# Mutating a minibinder against a Shewanella MmcQ/YjbR protein

The target was an MmcQ/YjbR family DNA-binding protein from Shewanella.

Target sequence: MEFDTIRDYLLTKPFATEDFPFGESTHVFKVHSKMFALMSWRNDALMVNVKCDPEDSFALREIFSNITTGYHMDKKHWISIYLQSTGSDKSKESRLIPDGEVLRIIDNSYLLVVDKLPKKHQTAIKLLL

Starting binder sequence: MSLIKRLQELFRRKGVKDPTEAARAVREYARENPGMTPEQIERGQFAMADYVNNDGEEIEVDD

Modelled complex:
Amino acid sequence: MEFDTIRDYLLTKPFATEDFPFGESTHVFKVHSKMFALMSWRNDALMVNVKCDPEDSFALREIFSNITTGYHMDKKHWISIYLQSTGSDKSKESRLIPDGEVLRIIDNSYLLVVDKLPKKHQTAIKLLL
Amino acid sequence: MSLIKRLQELFRRKGVKDPTEAARAVREYARENPGMTPEQIERGQFAMADYVNNDGEEIEVDD
Repeated sequence: MEFDTIRDYLLTKPFATEDFPFGESTHVFKVHSKMFALMSWRNDALMVNVKCDPEDSFALREIFSNITTGYHMDKKHWISIYLQSTGSDKSKESRLIPDGEVLRIIDNSYLLVVDKLPKKHQTAIKLLL
Repeated sequence: MSLIKRLQELFRRKGVKDPTEAARAVREYARENPGMTPEQIERGQFAMADYVNNDGEEIEVDD
């Protein structure tokens, strides 16, 4: 799944904005000033960090070889998905997360963040979903 | 006291609430502490943005 496809999907979310608090190489995506995703290139792979419930994080990391705890983020509530790896380890390619699962995990991250926003913002978002 | 815990305390006193402000404040801290490596700066920026994103609740960052 390509960077531009993921970026466009993230920006379809109601009130989603993109900024660069760490510098131009790291894309941060927010809803009402709360981060729900970020993307950066790391070790020749596209790293996508998203919020995730701890139980879901454990399950996903057991199933897929390209998901880890969140890079430099709270290990209980963030995961990192590594995409577009140039690595040649064919045995790990059968355990890579499918594109549809990536989109679902993004949806879940957005909703987790929205659920903690002030109720006024939650109501406005529900009208646009 | 670890870097992340020291930054958390500093940010709590300043009332930083926005992840972008948090990342900027870590960069300013790094200018005053020139021994910090690029990796330490990045770790501080990511972790502090997450910390303020979670309304200042304690977080655990992998090494």

All structures and binding effects described here were computed, not measured.

## Trial 1: A to G at position 23 and E to D at position 60

In the binder's second helix, A23 rested against target P21 and F22. Binder loop residue E60 lay along target K75 and hydrogen-bonded through its backbone to target D74 and K75. With both mutations, predicted binding was about as strong as in the starting design, which remained the baseline.

G23 only grazed its neighbors, while D60 kept the backbone bonds and added a salt bridge to K75. The two effects may have offset each other, or both may have been small.

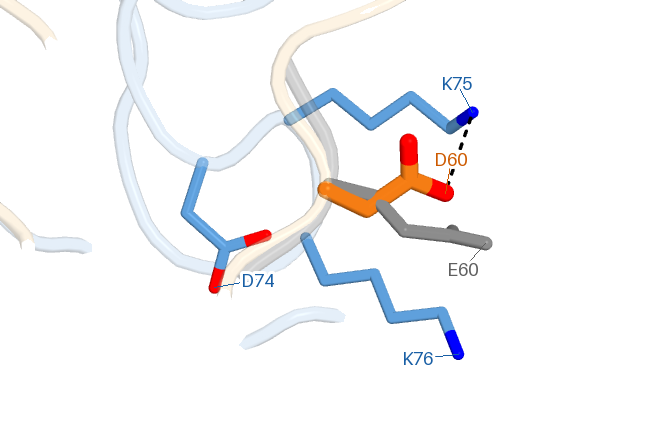
E to D at position 60 near target D74, K75 and K76, with the old side chain gray, the new one orange and target residues blue. Throughout, dashed lines are the polar contacts of just the one model drawn; the text follows the consensus of the predictions, so the two can differ.

## Trial 2: I to L at position 59

Binder loop residue I59 leaned on target D74. The prediction for leucine was essentially flat, and the baseline stood.

L59 touched the same residue, although a few contacts elsewhere lapsed, including binder F46 with target M73. This surface contact apparently accepted either branching pattern.

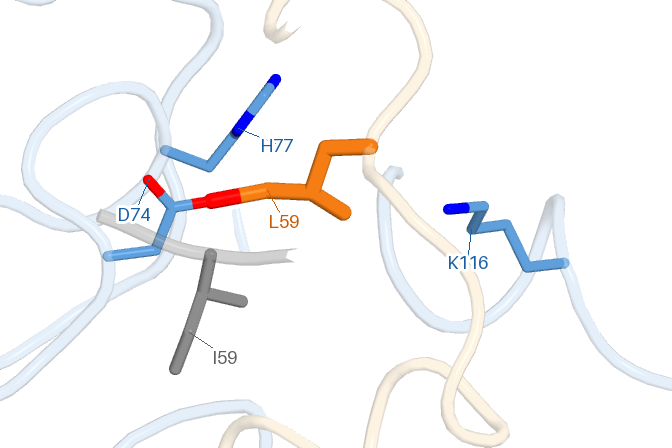
I to L at position 59 near target D74, H77 and K116, with the old binder laid onto the new pose.

## Trial 3: Q to F at position 8

Q8, in the binder's first helix, had no persistent contact with the target. With phenylalanine, predicted binding improved, and this variant became the baseline.

F8 also stayed clear of the target, and binder D62 lost a hydrogen bond to target T69, so the contacts did not explain the gain. Better packing within the binder was one possibility.

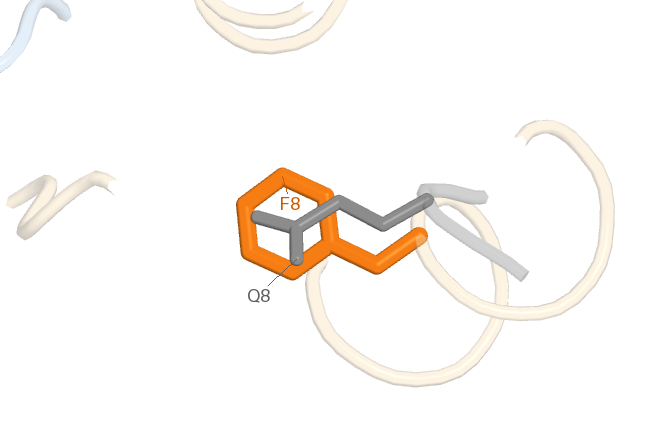
Q to F at position 8, with no target residue close enough to draw.

## Trial 4: E to R at position 60

Binder E60 held the loop against target D74 and K75 through backbone hydrogen bonds. When it became arginine, computed affinity fell sharply, and the mutation was discarded.

R60 lost those bonds and scarcely reached either residue, while binder R27 lost its bond to the backbone of target P21. A positive charge beside K75 probably drove the loop away, showing how a side chain can matter even where the backbone makes the bonds.

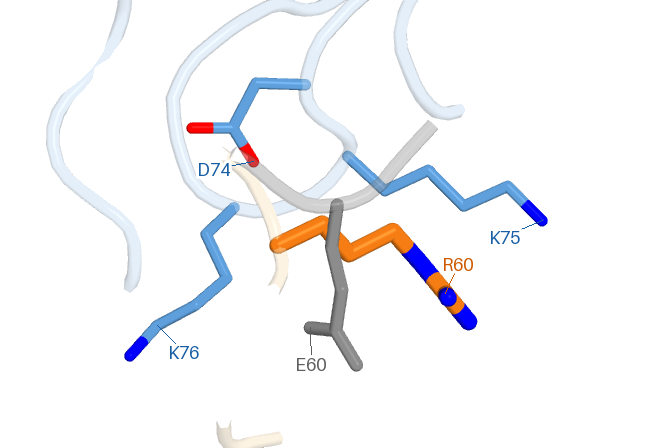
E to R at position 60 near target D74, K75 and K76.

## Trial 5: E to Q at position 42 and N to S at position 53

Both positions lay in the binder's third helix. E42 touched and hydrogen-bonded to target Y71, while N53 nestled against target K34 and M35 and bonded to both. The double mutation greatly hurt predicted binding and was not kept.

Q42 contacted target H72 instead of Y71. The shorter S53 retained only the bond to the M35 backbone, and binder P19 lost contact with M35. Either mutation could have loosened the helix's hold, and neither was tested alone.

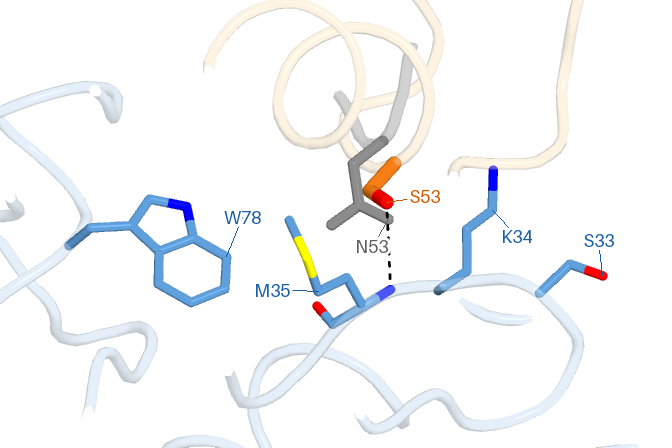
N to S at position 53 near target S33, K34, M35 and W78.

## Trial 6: D to Y at position 55

Binder loop residue D55 formed a salt bridge with target K34. Against the baseline, the tyrosine variant lost on predicted affinity and was set aside.

Y55 found no lasting partner. Binder P19 and T20 picked up contacts, but others disappeared, including binder A49 with target F22 and binder D50's packing against target W78. The neutral ring probably could not replace the attraction between acid and lysine.

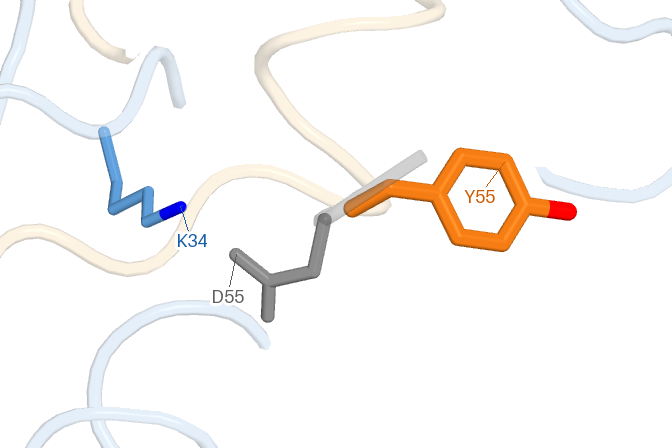
D to Y at position 55 near target K34.

## Trial 7: E to D at position 60

Binder E60, with its backbone bonds to target D74 and K75, was now shortened without any other mutation. Modelled binding was about as strong as in the baseline, which kept its glutamate.

D60 again preserved those bonds and added the K75 salt bridge, while binder E39 lost a hydrogen bond to target H72. Either acid seemed to suit this position, and an extra salt bridge did not guarantee a gain.

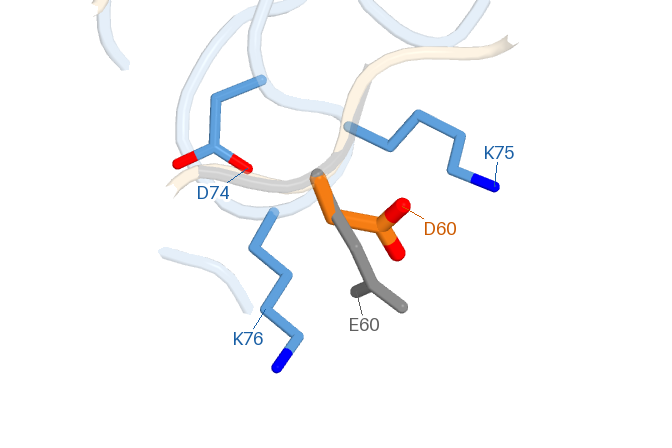
E to D at position 60 near target D74, K75 and K76.

## Trial 8: D to H at position 63

D63, the binder's C-terminal residue, did not engage the target consistently. The prediction for histidine was that binding went down, so aspartate stayed.

H63 was equally detached, and the contacts offered no explanation. Removing a negative charge from the tail that ran past target K75 may have weakened a longer-range attraction.

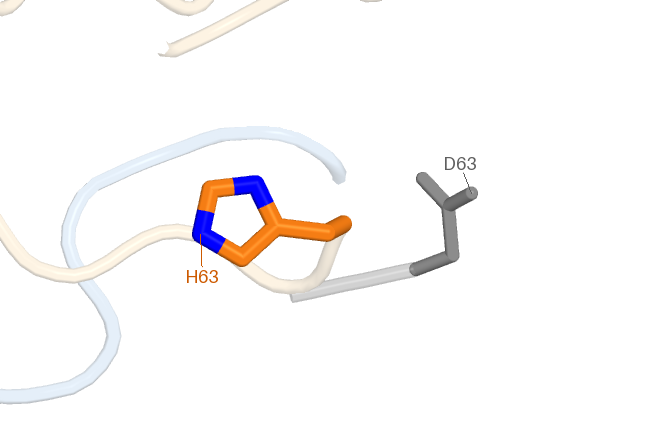
D to H at position 63, with the old binder laid onto the new pose and no target residue close enough to draw.

## Trial 9: F to M at position 46 and E to D at position 60

From the binder's third helix, F46 sat among target F22, L38, Y71 and H72, while binder E60 bonded to target D74 and K75. With the two mutations, predicted binding improved, and both entered the baseline.

M46 kept the ring's partners and also reached target M73, and D60 formed its K75 salt bridge. Binder E42 left target Y71 to pair with target R42. Aspartate alone had been neutral, which suggested that flexible methionine fitted the largely hydrophobic pocket better. However, methionine was not tested alone, so the gain may have required both.

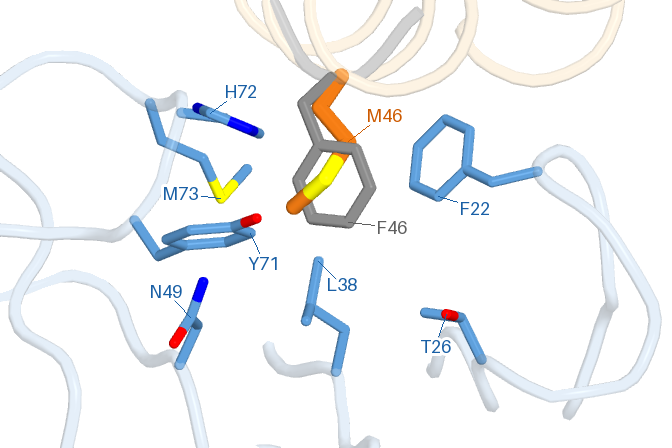
F to M at position 46 near target F22, L38, Y71, H72 and M73.

## Trial 10: R to K at position 6

R6, in the binder's first helix, made no regular target contact. When it was replaced with lysine, computed affinity held steady, and the baseline was unchanged.

K6 likewise found no partner, though binder D62 gained contact with target K75. Keeping the same charge away from the interface presumably disturbed little.

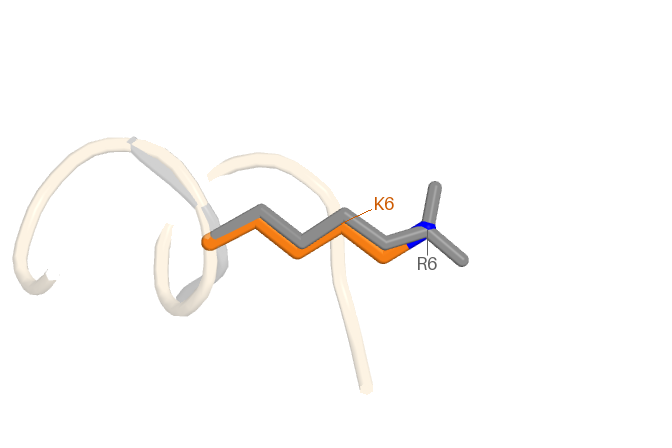
R to K at position 6, with no target residue close enough to draw.

## Trial 11: D to W at position 50

In the binder's third helix, D50 fitted against target M73 and W78 and hydrogen-bonded to W78 and the backbone of target D74, despite lying near D74's negative charge. Tryptophan severely hurt predicted binding and was rejected.

The variant could not be placed reliably on the target, so its contacts were uncertain. The bulky ring probably crowded the site while removing the carboxylate that accepted the hydrogen bonds.

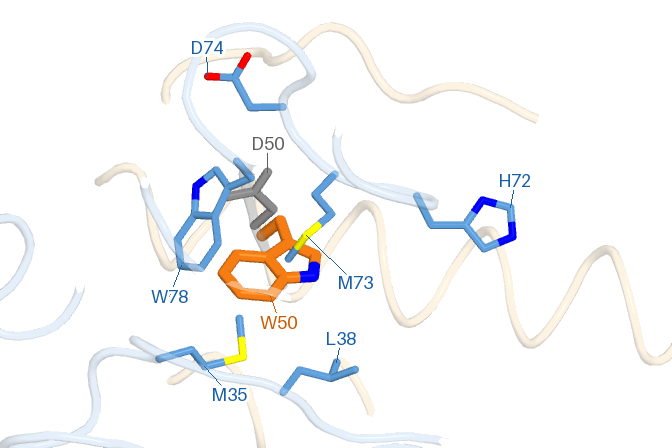
D to W at position 50 near target M35, M73, D74 and W78.

## Trial 12: M to E at position 46

Binder M46 occupied the pocket formed by target F22, L38, Y71, H72 and M73. Against the baseline, the glutamate variant lost heavily on predicted affinity, and methionine stayed.

E46 hydrogen-bonded to H72 and still touched F22, but gave up L38, Y71 and M73. The salt bridge between binder E42 and target R42 also broke. One hydrogen bond probably could not repay the cost of stripping water from a charge in such nonpolar surroundings.

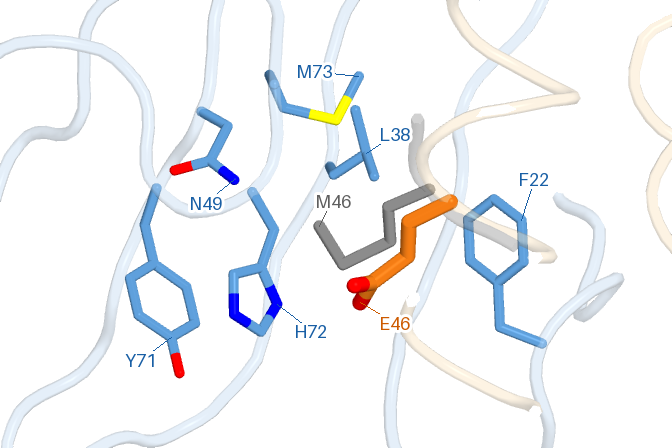
M to E at position 46 near target F22, L38, Y71, H72 and M73.

## Trial 13: A to V at position 25

A25, in the binder's second helix, had no sustained target contact. With valine, modelled binding was stronger, and the variant became the baseline.

V25 remained off the interface, but nearby binder R27 regained a hydrogen bond to the backbone of target P21, absent since trial 9. Binder D60 lost some contact with target K75. The larger side chain may have helped indirectly by adjusting how its helix sat.

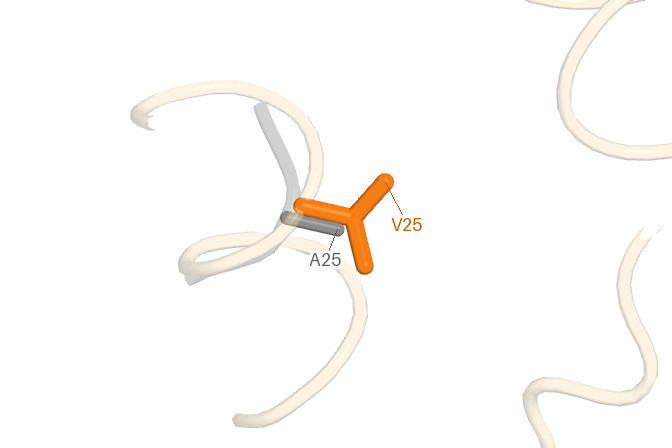
A to V at position 25, with no target residue close enough to draw.

## Trial 14: M to W at position 46

Binder M46 still lay among target F22, L38, Y71, H72 and M73. The prediction for tryptophan was roughly flat, and the baseline retained methionine.

W46 lost M73 but extended to target T26 and M47, while binder E42 exchanged its salt bridge with target R42 for contact with target H72. Having accommodated phenylalanine, methionine and tryptophan, the pocket appeared more sensitive to charge than to size.

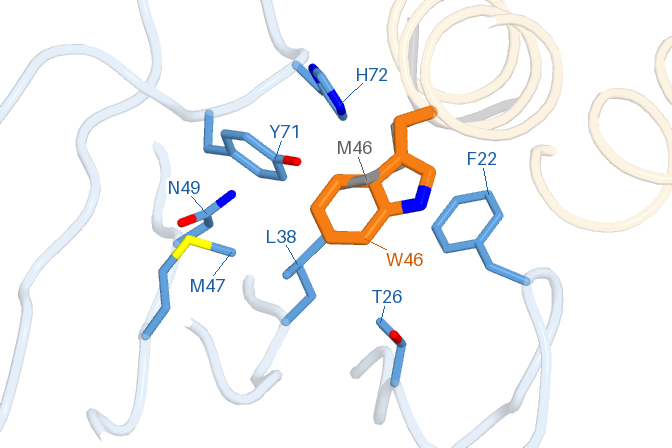
M to W at position 46 near target F22, T26, L38, M47, Y71 and H72.

## Trial 15: M to A at position 48

M48 belonged to the binder's third helix but did not itself hold on to the target. With alanine, predicted binding weakened, and the mutation was dropped.

A48 made no stable contact either, but its neighbor, binder A47, lost a backbone hydrogen bond with target H72. Methionine may have supported the helix's position from within the binder.

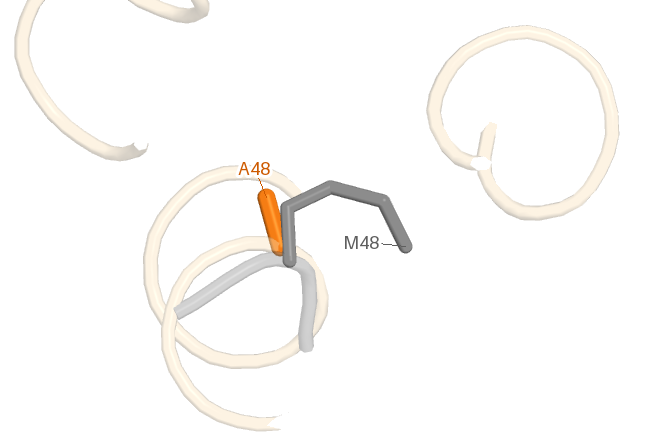
M to A at position 48, with no target residue close enough to draw.

## Trial 16: E to N at position 42 and D to L at position 50

Binder E42 paired with target R42, and binder D50 hydrogen-bonded to target D74 and W78. When both acids were replaced, computed affinity fell steeply, and the baseline stood.

N42 only brushed target F22. L50 touched target M35, M73 and W78 but lacked aspartate's hydrogen bonds, and binder E39 lost its bonds to target Y71 and H72. Added nonpolar contact apparently did not offset the polar losses, though the two mutations' shares could not be separated.

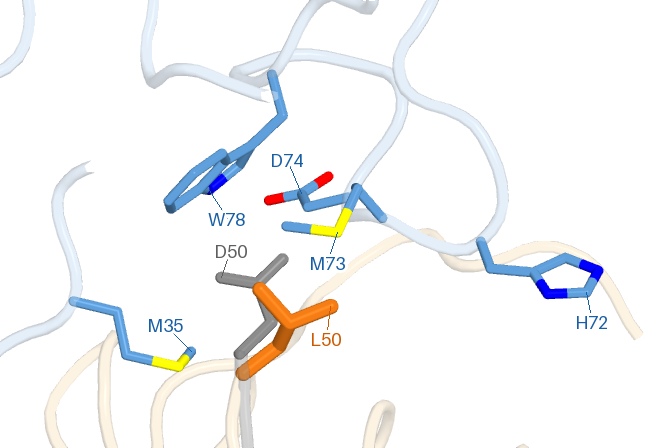
D to L at position 50 near target M35, H72, M73, D74 and W78.

## The resulting design

The best design came from trial 13 and carried Q to F at position 8, A to V at position 25, F to M at position 46 and E to D at position 60. It was predicted to bind far better than the starting design, with a confidently modelled interface.

Final binder sequence: MSLIKRLFELFRRKGVKDPTEAARVVREYARENPGMTPEQIERGQMAMADYVNNDGEEIDVDD

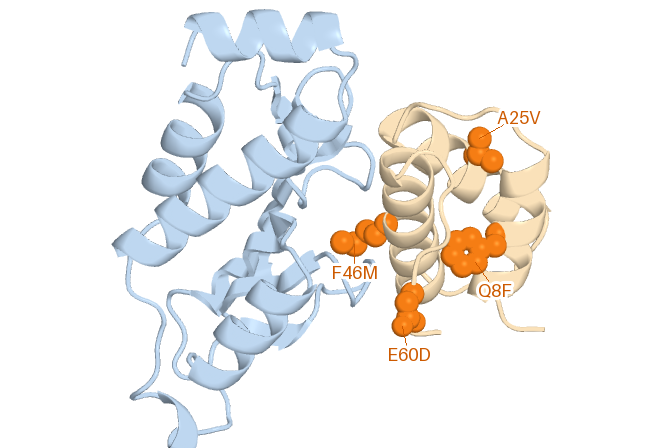
The whole final complex, with the target pale blue, the binder pale orange and side chains that differ from the start as orange spheres.

## What this target wants from a binder

The binder's third helix carried the center of the interface. The predictions favored a hydrophobic side chain at position 46, facing target F22, L38, Y71, H72 and M73: methionine or tryptophan served, whereas glutamate should be avoided. At position 50 they favored a small hydrogen-bond acceptor, aspartate, over a bulky ring beside target D74 and W78. Retaining binder E42 and N53 looked prudent, although they were changed only in double mutants.

Around this center, the predictions favored acids facing the target's lysines: binder D55 for K34, and aspartate or glutamate, but not arginine, at position 60 for K75. Binder D18 and D62 made similar pairings with target K30 and K75, and binder T20 bonded to target D19 and K30, but these went untested.

Away from direct contact, the predictions favored binder F8, V25 and M48, possibly as structural support, and keeping the terminal D63.